The starting design was an 87-residue helical minibinder set against a Halobacteria protein annotated as a Tat (twin-arginine translocation) pathway signal sequence, possibly one domain of it.

Target: MDRRHYLATGATVLGAGLAGCFNTSDEEHARSAVDGIETELGVDLWDLEDDTFVVDFYTSRDRRADIRVVATAYAESVADGFDHDAAGWAVDEDDGEPVYSFDIDLEWAQAFNGGERSEDEYLDRIEETIENE

Starting design: SEALRIAYRIVFEGVEELAQEMVEKGLNKKEQRKARERHFLKQRKKALEELRELGLEGELDKELWREIYQSYKAEVERAYEEKKAQQ

Co-folded model of the target and the binder:
Amino acid sequence: MDRRHYLATGATVLGAGLAGCFNTSDEEHARSAVDGIETELGVDLWDLEDDTFVVDFYTSRDRRADIRVVATAYAESVADGFDHDAAGWAVDEDDGEPVYSFDIDLEWAQAFNGGERSEDEYLDRIEETIENE
Amino acid sequence: SEALRIAYRIVFEGVEELAQEMVEKGLNKKEQRKARERHFLKQRKKALEELRELGLEGELDKELWREIYQSYKAEVERAYEEKKAQQ
């Protein structure tokens, strides 16, 4: 009855419980976005929390290139029906340090998908949300 | 496992203080998520450093880290609600 047994094997009902709380199609859309990001960037962890898709990724050290990868993969998932905001957290692969973060409102991705805003306008809006960590 | 115990101990450090700060500053849900994520990433870095020094880093794969992360978020949320009720 030490903590090791409870925590490891408790296994997590937490994971199963969370799957029970979320729509399966929501998880599929989030995974699709992660898969798209992973064609160019390493993904550390991701989650769908309180109507926001959160992804922690390893920065290429080029912020605009990073944001383009994340934002376009996310926008493709939005085009397929994903209806959540997103947030990205750039992490240094070598030392694990958080470097910067940004937000993407769902409406920005929708406007980009619909041709109302160019890719540059979409990325510029996201860059306005950058916080240095 | 020993790796799990170390990771939980380090990641959970400061959760009560984080929750108290959220209540005192009146953080909205978005601000709370950011504060929580920032704290988690810094604590995970500390945990990985200690695990590496002990030769245990490889015992926690991404699936186990997701489990730790979910438990952490639940604990922050519990602490937040407790402190908010005391306000």

The binder laid helices 3 and 4 against a set of acidic target strands. In helix 3, F40 rested on target L45 and L41 on target W89, V91 and P98, while surrounding lysines and arginines formed salt bridges. Helix 4 followed target residues V43 to E49. All structures and outcomes here were computed, and none was tested by experiment.

Below, target residues are labelled as such, and all others belong to the binder. Each mutant was built on and compared with the current lead, initially the starting design.

## Mutant 1

R5->T/K30->N made predicted binding much weaker. Position 5, in helix 1, had no steady contact before or after. In helix 3, neutral N30 lost the lysine's packing and salt bridge with target D103, and the binder shifted. That loss was the likelier cause, though the mutations were not separated.

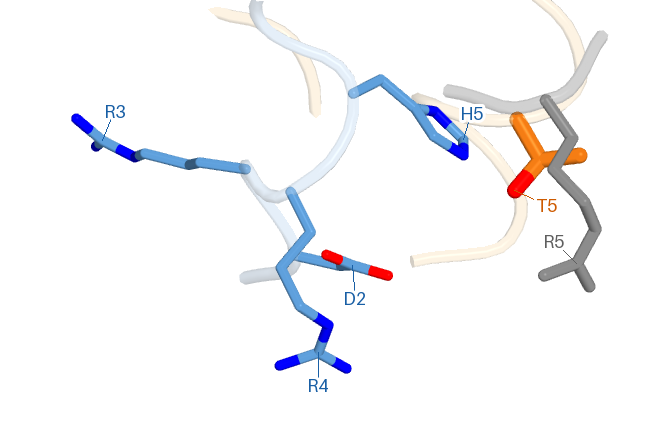
R5->T, with the old side chain gray, the new one orange, and target D2, R3, R4 and H5 blue. These views use one predicted model apiece and draw its polar contacts as dashes; some don't hold up in repeat predictions, and the text doesn't count them.

## Mutant 2

Predicted affinity fell steeply with R33->I/R44->I. These helix 3 arginines had paired with target D103 and D44 and lain against target T52 and L45, respectively. Isoleucine could supply neither their charge nor their reach. The mutant could not be placed reliably, leaving its contacts unknown.

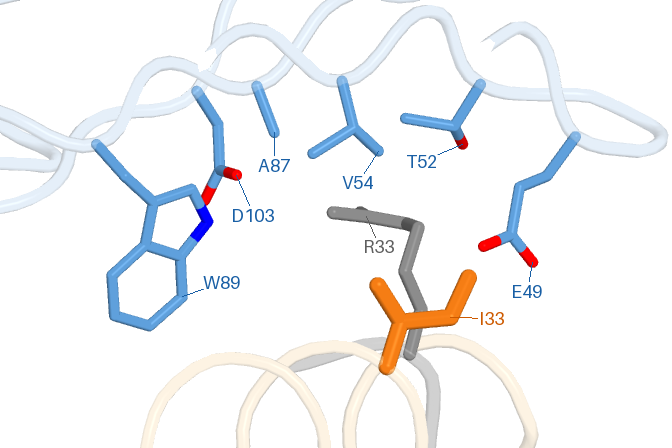
R33->I near target E49, T52, V54 and D103.

## Mutant 3

K34->L gave far weaker predicted binding. Leucine still touched target W89, but the lysine's salt bridges to target D103 and E131 vanished and the binder moved. Nonpolar contact with the ring was apparently insufficient without a charged tip to meet the acids beside it.

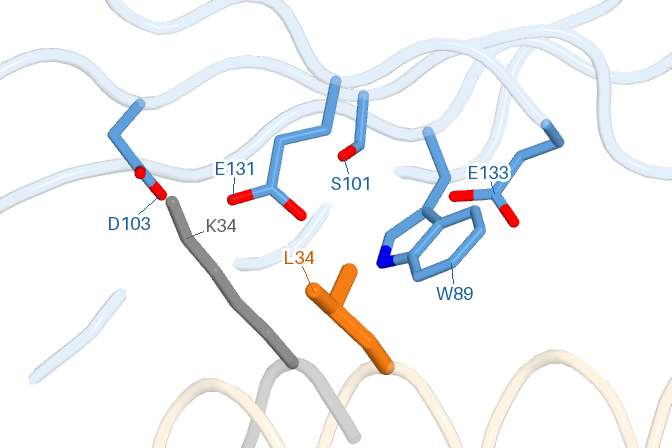
K34->L beside target W89, D103 and E131.

## Mutant 4

With R33->Q/R38->V, predicted affinity fell. Q33 only grazed the target and had no bridge to target D103. V38 stayed against target W89 but gave up the bridges to target E131 and E133, and the pose changed. Either lost charge could have been responsible.

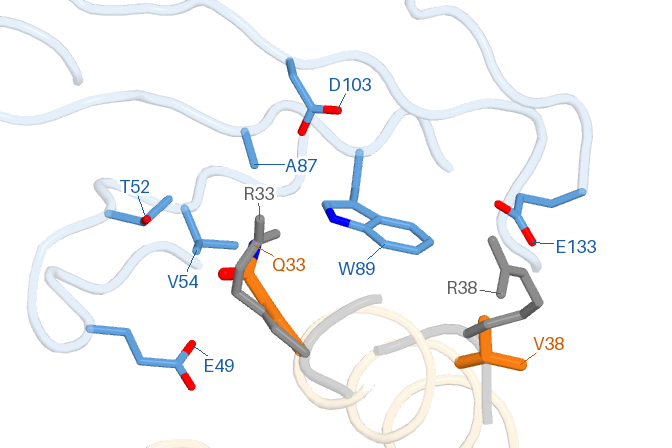
R33->Q/R38->V with target T52, W89, D103 and E133.

## Mutant 5

E37->H raised predicted affinity and became the current lead. The glutamate, midway along helix 3, had held a negative charge close to target D56. Histidine hydrogen-bonded to that aspartate and nestled against it while keeping contact with target W89. Exchanging repulsion for a hydrogen bond probably explained the gain, although other contacts rearranged: R36 reached target D50, and R33 lost its bridge to target D103.

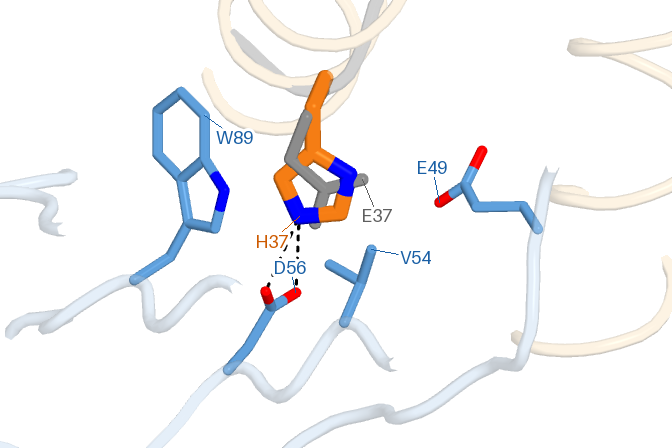
E37->H beside target D56 and W89.

## Mutant 6

Predicted binding was stronger with L41->F, which was carried forward. Phenylalanine kept the leucine's contacts with target W89, V91 and P98 and extended to target D56, so the larger ring seemed to fill this mostly nonpolar patch better. R33 also regained its bridge to target D103, and R44 added a hydrogen bond to the backbone of target G96.

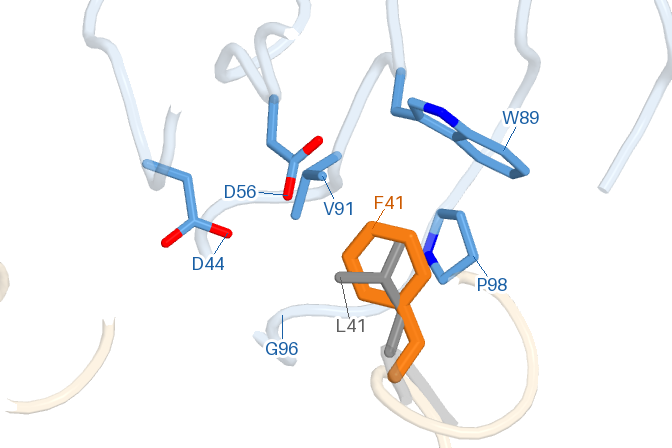
L41->F among target D56, W89, V91 and P98.

## Mutant 7

E67->Q left predicted affinity about the same and was not kept. Neither side chain at this helix 4 position made steady contact, which suggested that removing a negative charge away from the contact surface offered little, even against an acidic target.

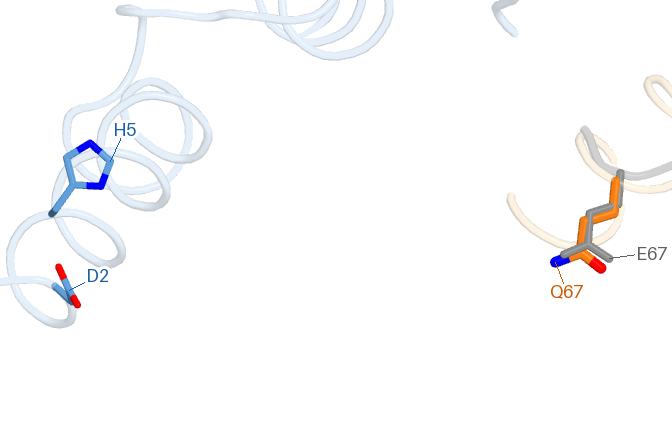
E67->Q with target D2 and H5.

## Mutant 8

R33->K/E67->D weakened predicted binding. Although still positive, K33 merely brushed target E49 and T52 and lost the arginine's bridge to target D103. D67 made only glancing contact with target R3. Since position 67 had tolerated glutamine, lysine's shorter reach at 33 was the more plausible cause.

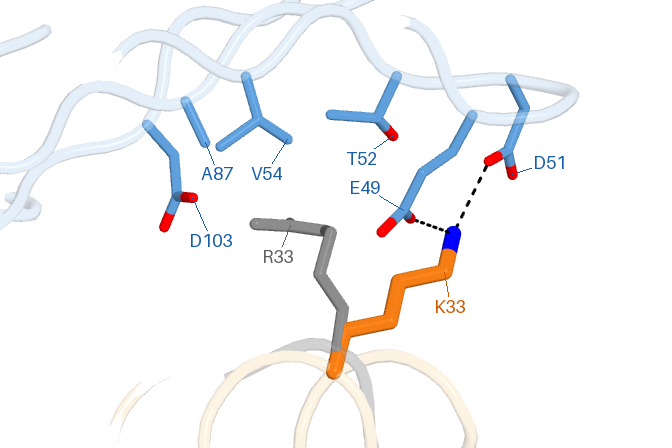
R33->K near target E49, T52 and D103.

## Mutant 9

A large fall in predicted affinity followed R44->Q/E77->A. Glutamine lost both the salt bridge to target D44 and the hydrogen bond to the backbone of target G96. In helix 4, A77 removed a like charge near target D50, but any benefit appeared to be overwhelmed by the loss at 44.

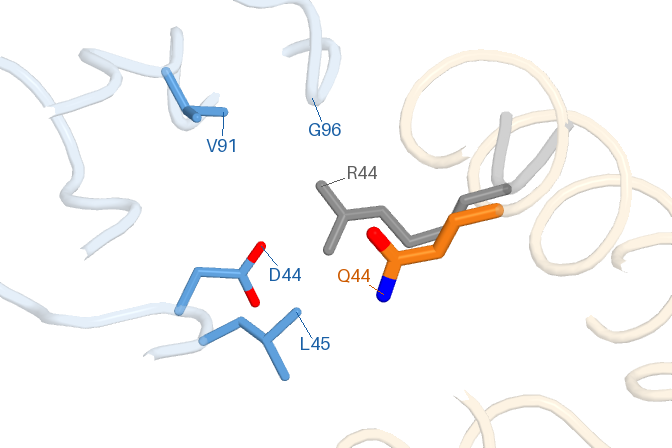
R44->Q beside target D44 and G96.

## Mutant 10

Predicted binding was essentially unchanged by V15->A, and the current lead stood. Neither valine nor the smaller alanine engaged the target from this site in helix 2.

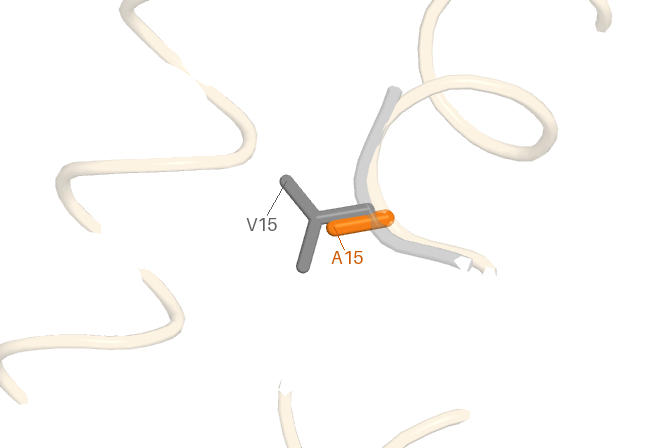
V15->A, with no target residue close enough to draw.

## Mutant 11

For K30->L/R36->N, predicted binding was much weaker. L30 scarcely reached target D103, the lysine's former partner, and N36 lost the arginine's bridges to target E49 and D50. The binder also shifted. These helix 3 charges probably helped hold it in register, though their separate contributions were unresolved.

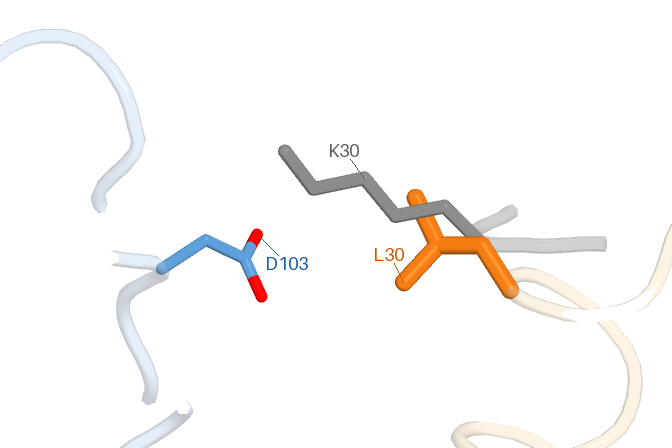
K30->L beside target D103.

## Mutant 12

K34->R/E63->K lowered predicted affinity. R34 retained contact with target W89 and E131 and added a hydrogen bond to target S101, but bridged to target E133 in place of target D103. Position 63, in helix 4, had no steady contact in either form. The site at 34 thus seemed sensitive to side-chain geometry as well as charge, although an effect of K63 could not be excluded.

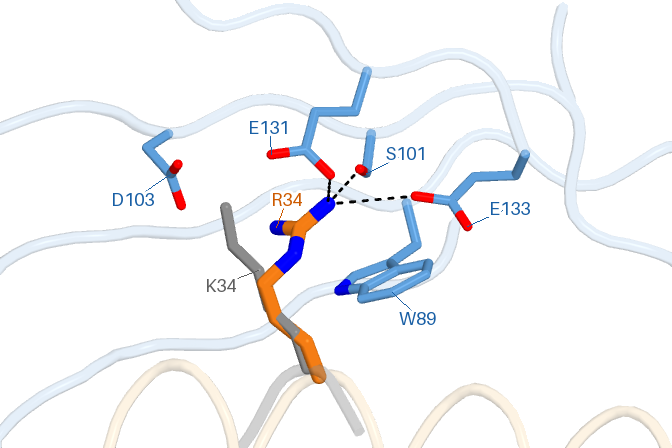
K34->R among target W89, S101, D103, E131 and E133.

## Mutant 13

Predicted affinity rose with K62->H/K73->R, and both helix 4 mutations entered the current lead. K62 had hydrogen-bonded to the backbone of target V43, whereas H62 bonded to the backbone of target D44 and rested against that residue and target Y58. R73 preserved the bridge to target D47 and contact with target E49, but lost a backbone hydrogen bond to target L48. The histidine ring's added packing may have helped, but neither mutation was tested alone.

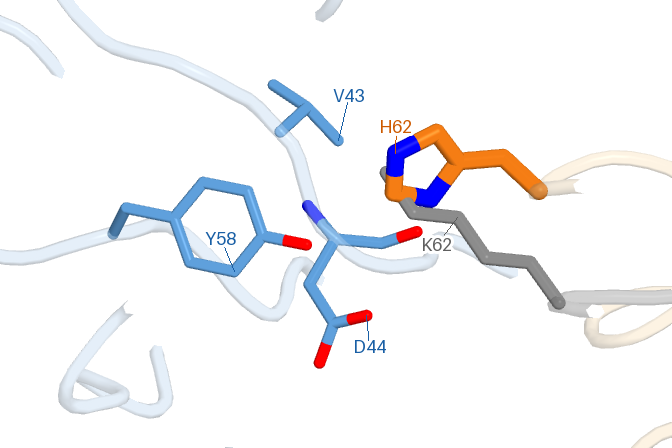
K62->H with target V43, D44 and Y58.

## Mutant 14

G58->K/Y72->H made no appreciable difference to predicted binding and was set aside. Loop position 58 and helix 4 position 72 lacked steady target contacts before and after, so the added lysine found no partner. A new hydrogen bond from H37 to target W89 brought no evident advantage.

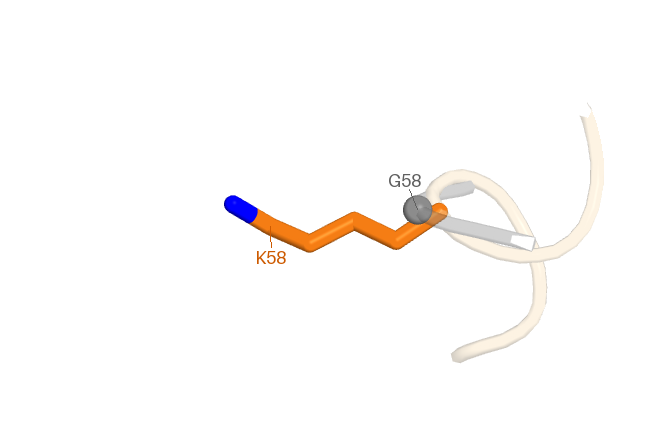
G58->K, with no target residue near enough to show.

## Mutant 15

Predicted affinity held steady with R44->K, and the current lead kept its arginine. Lysine maintained the salt bridge to target D44 without the hydrogen bond to target G96. Charge therefore appeared to be the main requirement, although a new bridge from E63 to target R31 may have offered some compensation.

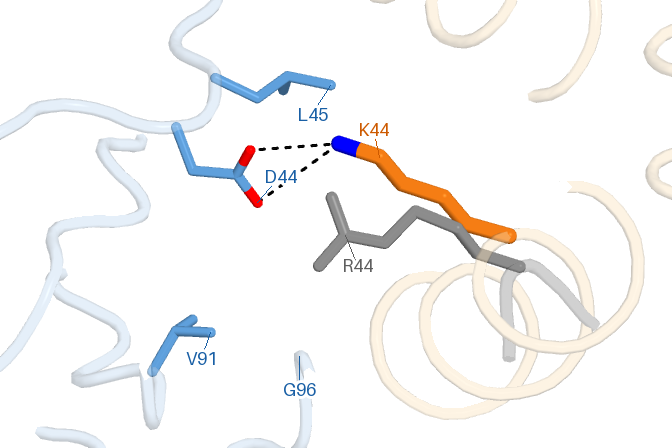
R44->K near target D44, L45 and G96.

## Mutant 16

H37->K/H62->K produced about the same predicted binding and was not adopted. K37 replaced the hydrogen bond to target D56 with a salt bridge and stayed against target W89, while K62 returned to the backbone of target V43. Both mutations could have been neutral, or a gain at one could have masked a loss at the other.

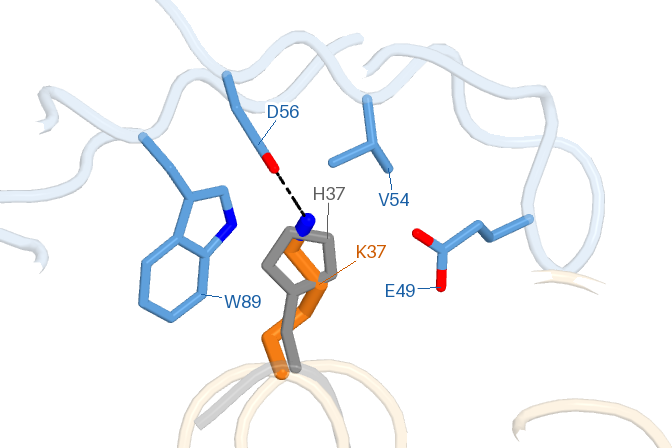
H37->K beside target D56 and W89.

## Mutant 17

With R5->K/R44->L, predicted affinity fell sharply. Position 5 gave up only a faint contact with target M1. L44, however, could neither pair with target D44 nor hydrogen-bond to target G96. Every mutant with an uncharged residue at 44 had fared much worse, whereas lysine was tolerated, pointing again to the salt bridge.

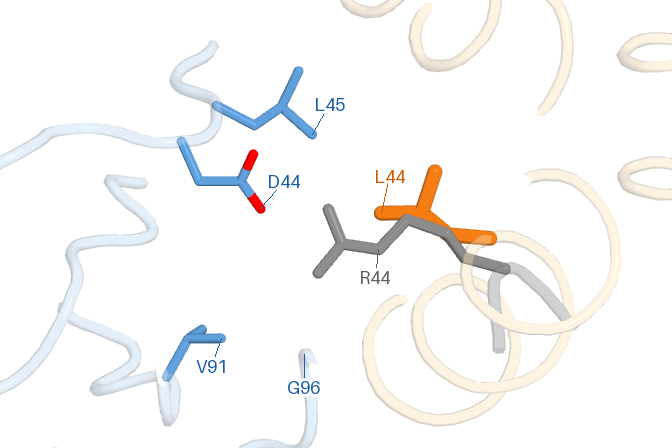
R44->L with target D44, L45, V91 and G96.

## Mutant 18

Predicted binding was far weaker after K34->W. Tryptophan spread over target W89, P98, Y100 and S101 but forfeited the bridges to target D103 and E131. The binder moved, and K30 and R33 found new acidic partners. As with leucine, nonpolar packing seemed unable to replace the lysine's charge pairs.

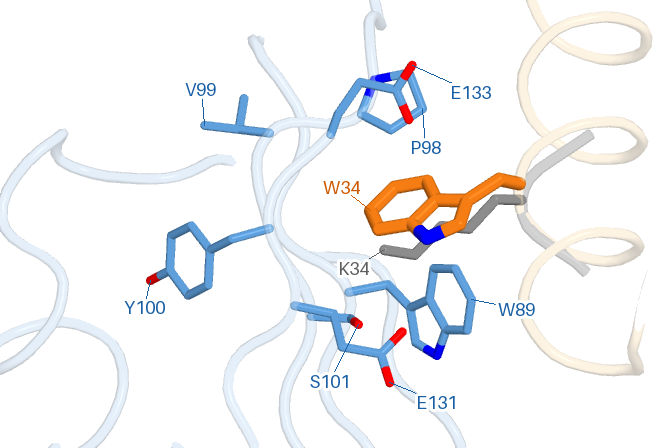
K34->W near target W89, P98, Y100 and S101, with the old binder laid onto the new pose.

## Mutant 19

Y72->H alone left predicted affinity level, so the current lead remained. Neither ring made steady contact from this helix 4 site. H37 gained a hydrogen bond to target W89 and lost its packing against target D56, with no apparent net effect.

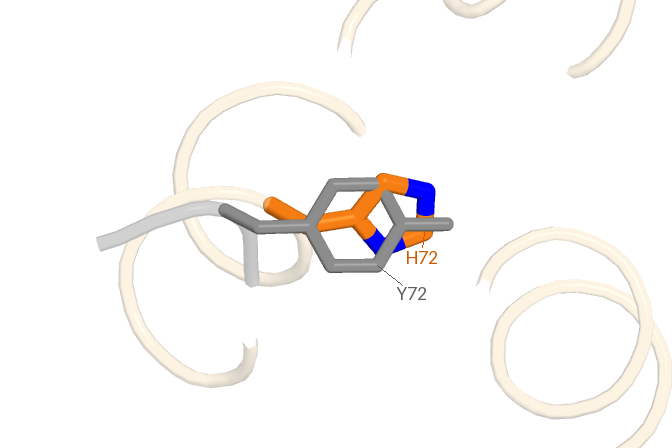
Y72->H, with no target residue within drawing range.

## The resulting design

The best design was mutant 13, which carried E37->H/L41->F/K62->H/K73->R. Its predicted binding was far stronger than that of the starting design, and its interface was modelled with confidence.

Final design: SEALRIAYRIVFEGVEELAQEMVEKGLNKKEQRKARHRHFFKQRKKALEELRELGLEGELDHELWREIYQSYRAEVERAYEEKKAQQ

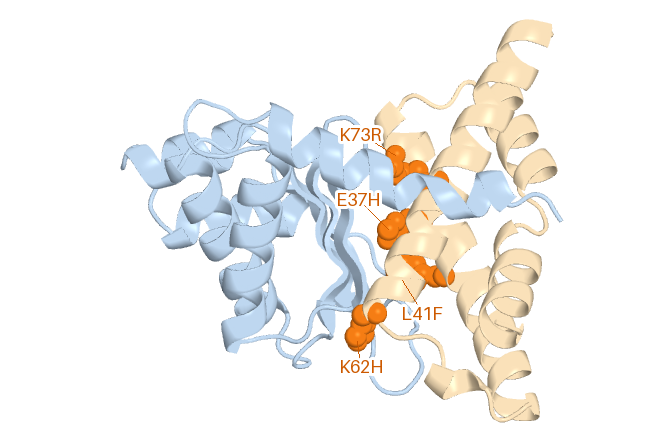
The final complex, with the target pale blue, the binder pale orange, and side chains that differ from the start as orange spheres.

The predictions favored a compact nonpolar center surrounded by well-placed positive charges. At the center, F40 lay on target L45, and phenylalanine served better than leucine at 41, against target W89, V91 and P98. Position 37 called for a partner to target D56: histidine, or possibly lysine.

Around this center, the favored pattern was K30 and R33 at target D103, K34 between target D103 and E131, R36 at target E49, R38 at target E131 and E133, and arginine or lysine at 44 facing target D44. The evidence was most direct at 34, since the other charges were removed only in double mutants. In helix 4, H62 and R73 were favored as a pair, meeting target D44 and Y58 and target D47 and E49, respectively, with R66, Y69 and Q70 supplying hydrogen bonds between them.

The predictions argued against an acid at 37 and against trading the helix 3 salt bridges for neutral or hydrophobic side chains. Even swapping lysine and arginine appeared costly at 33 and 34, and mutations confined to positions off the interface offered no predicted gain.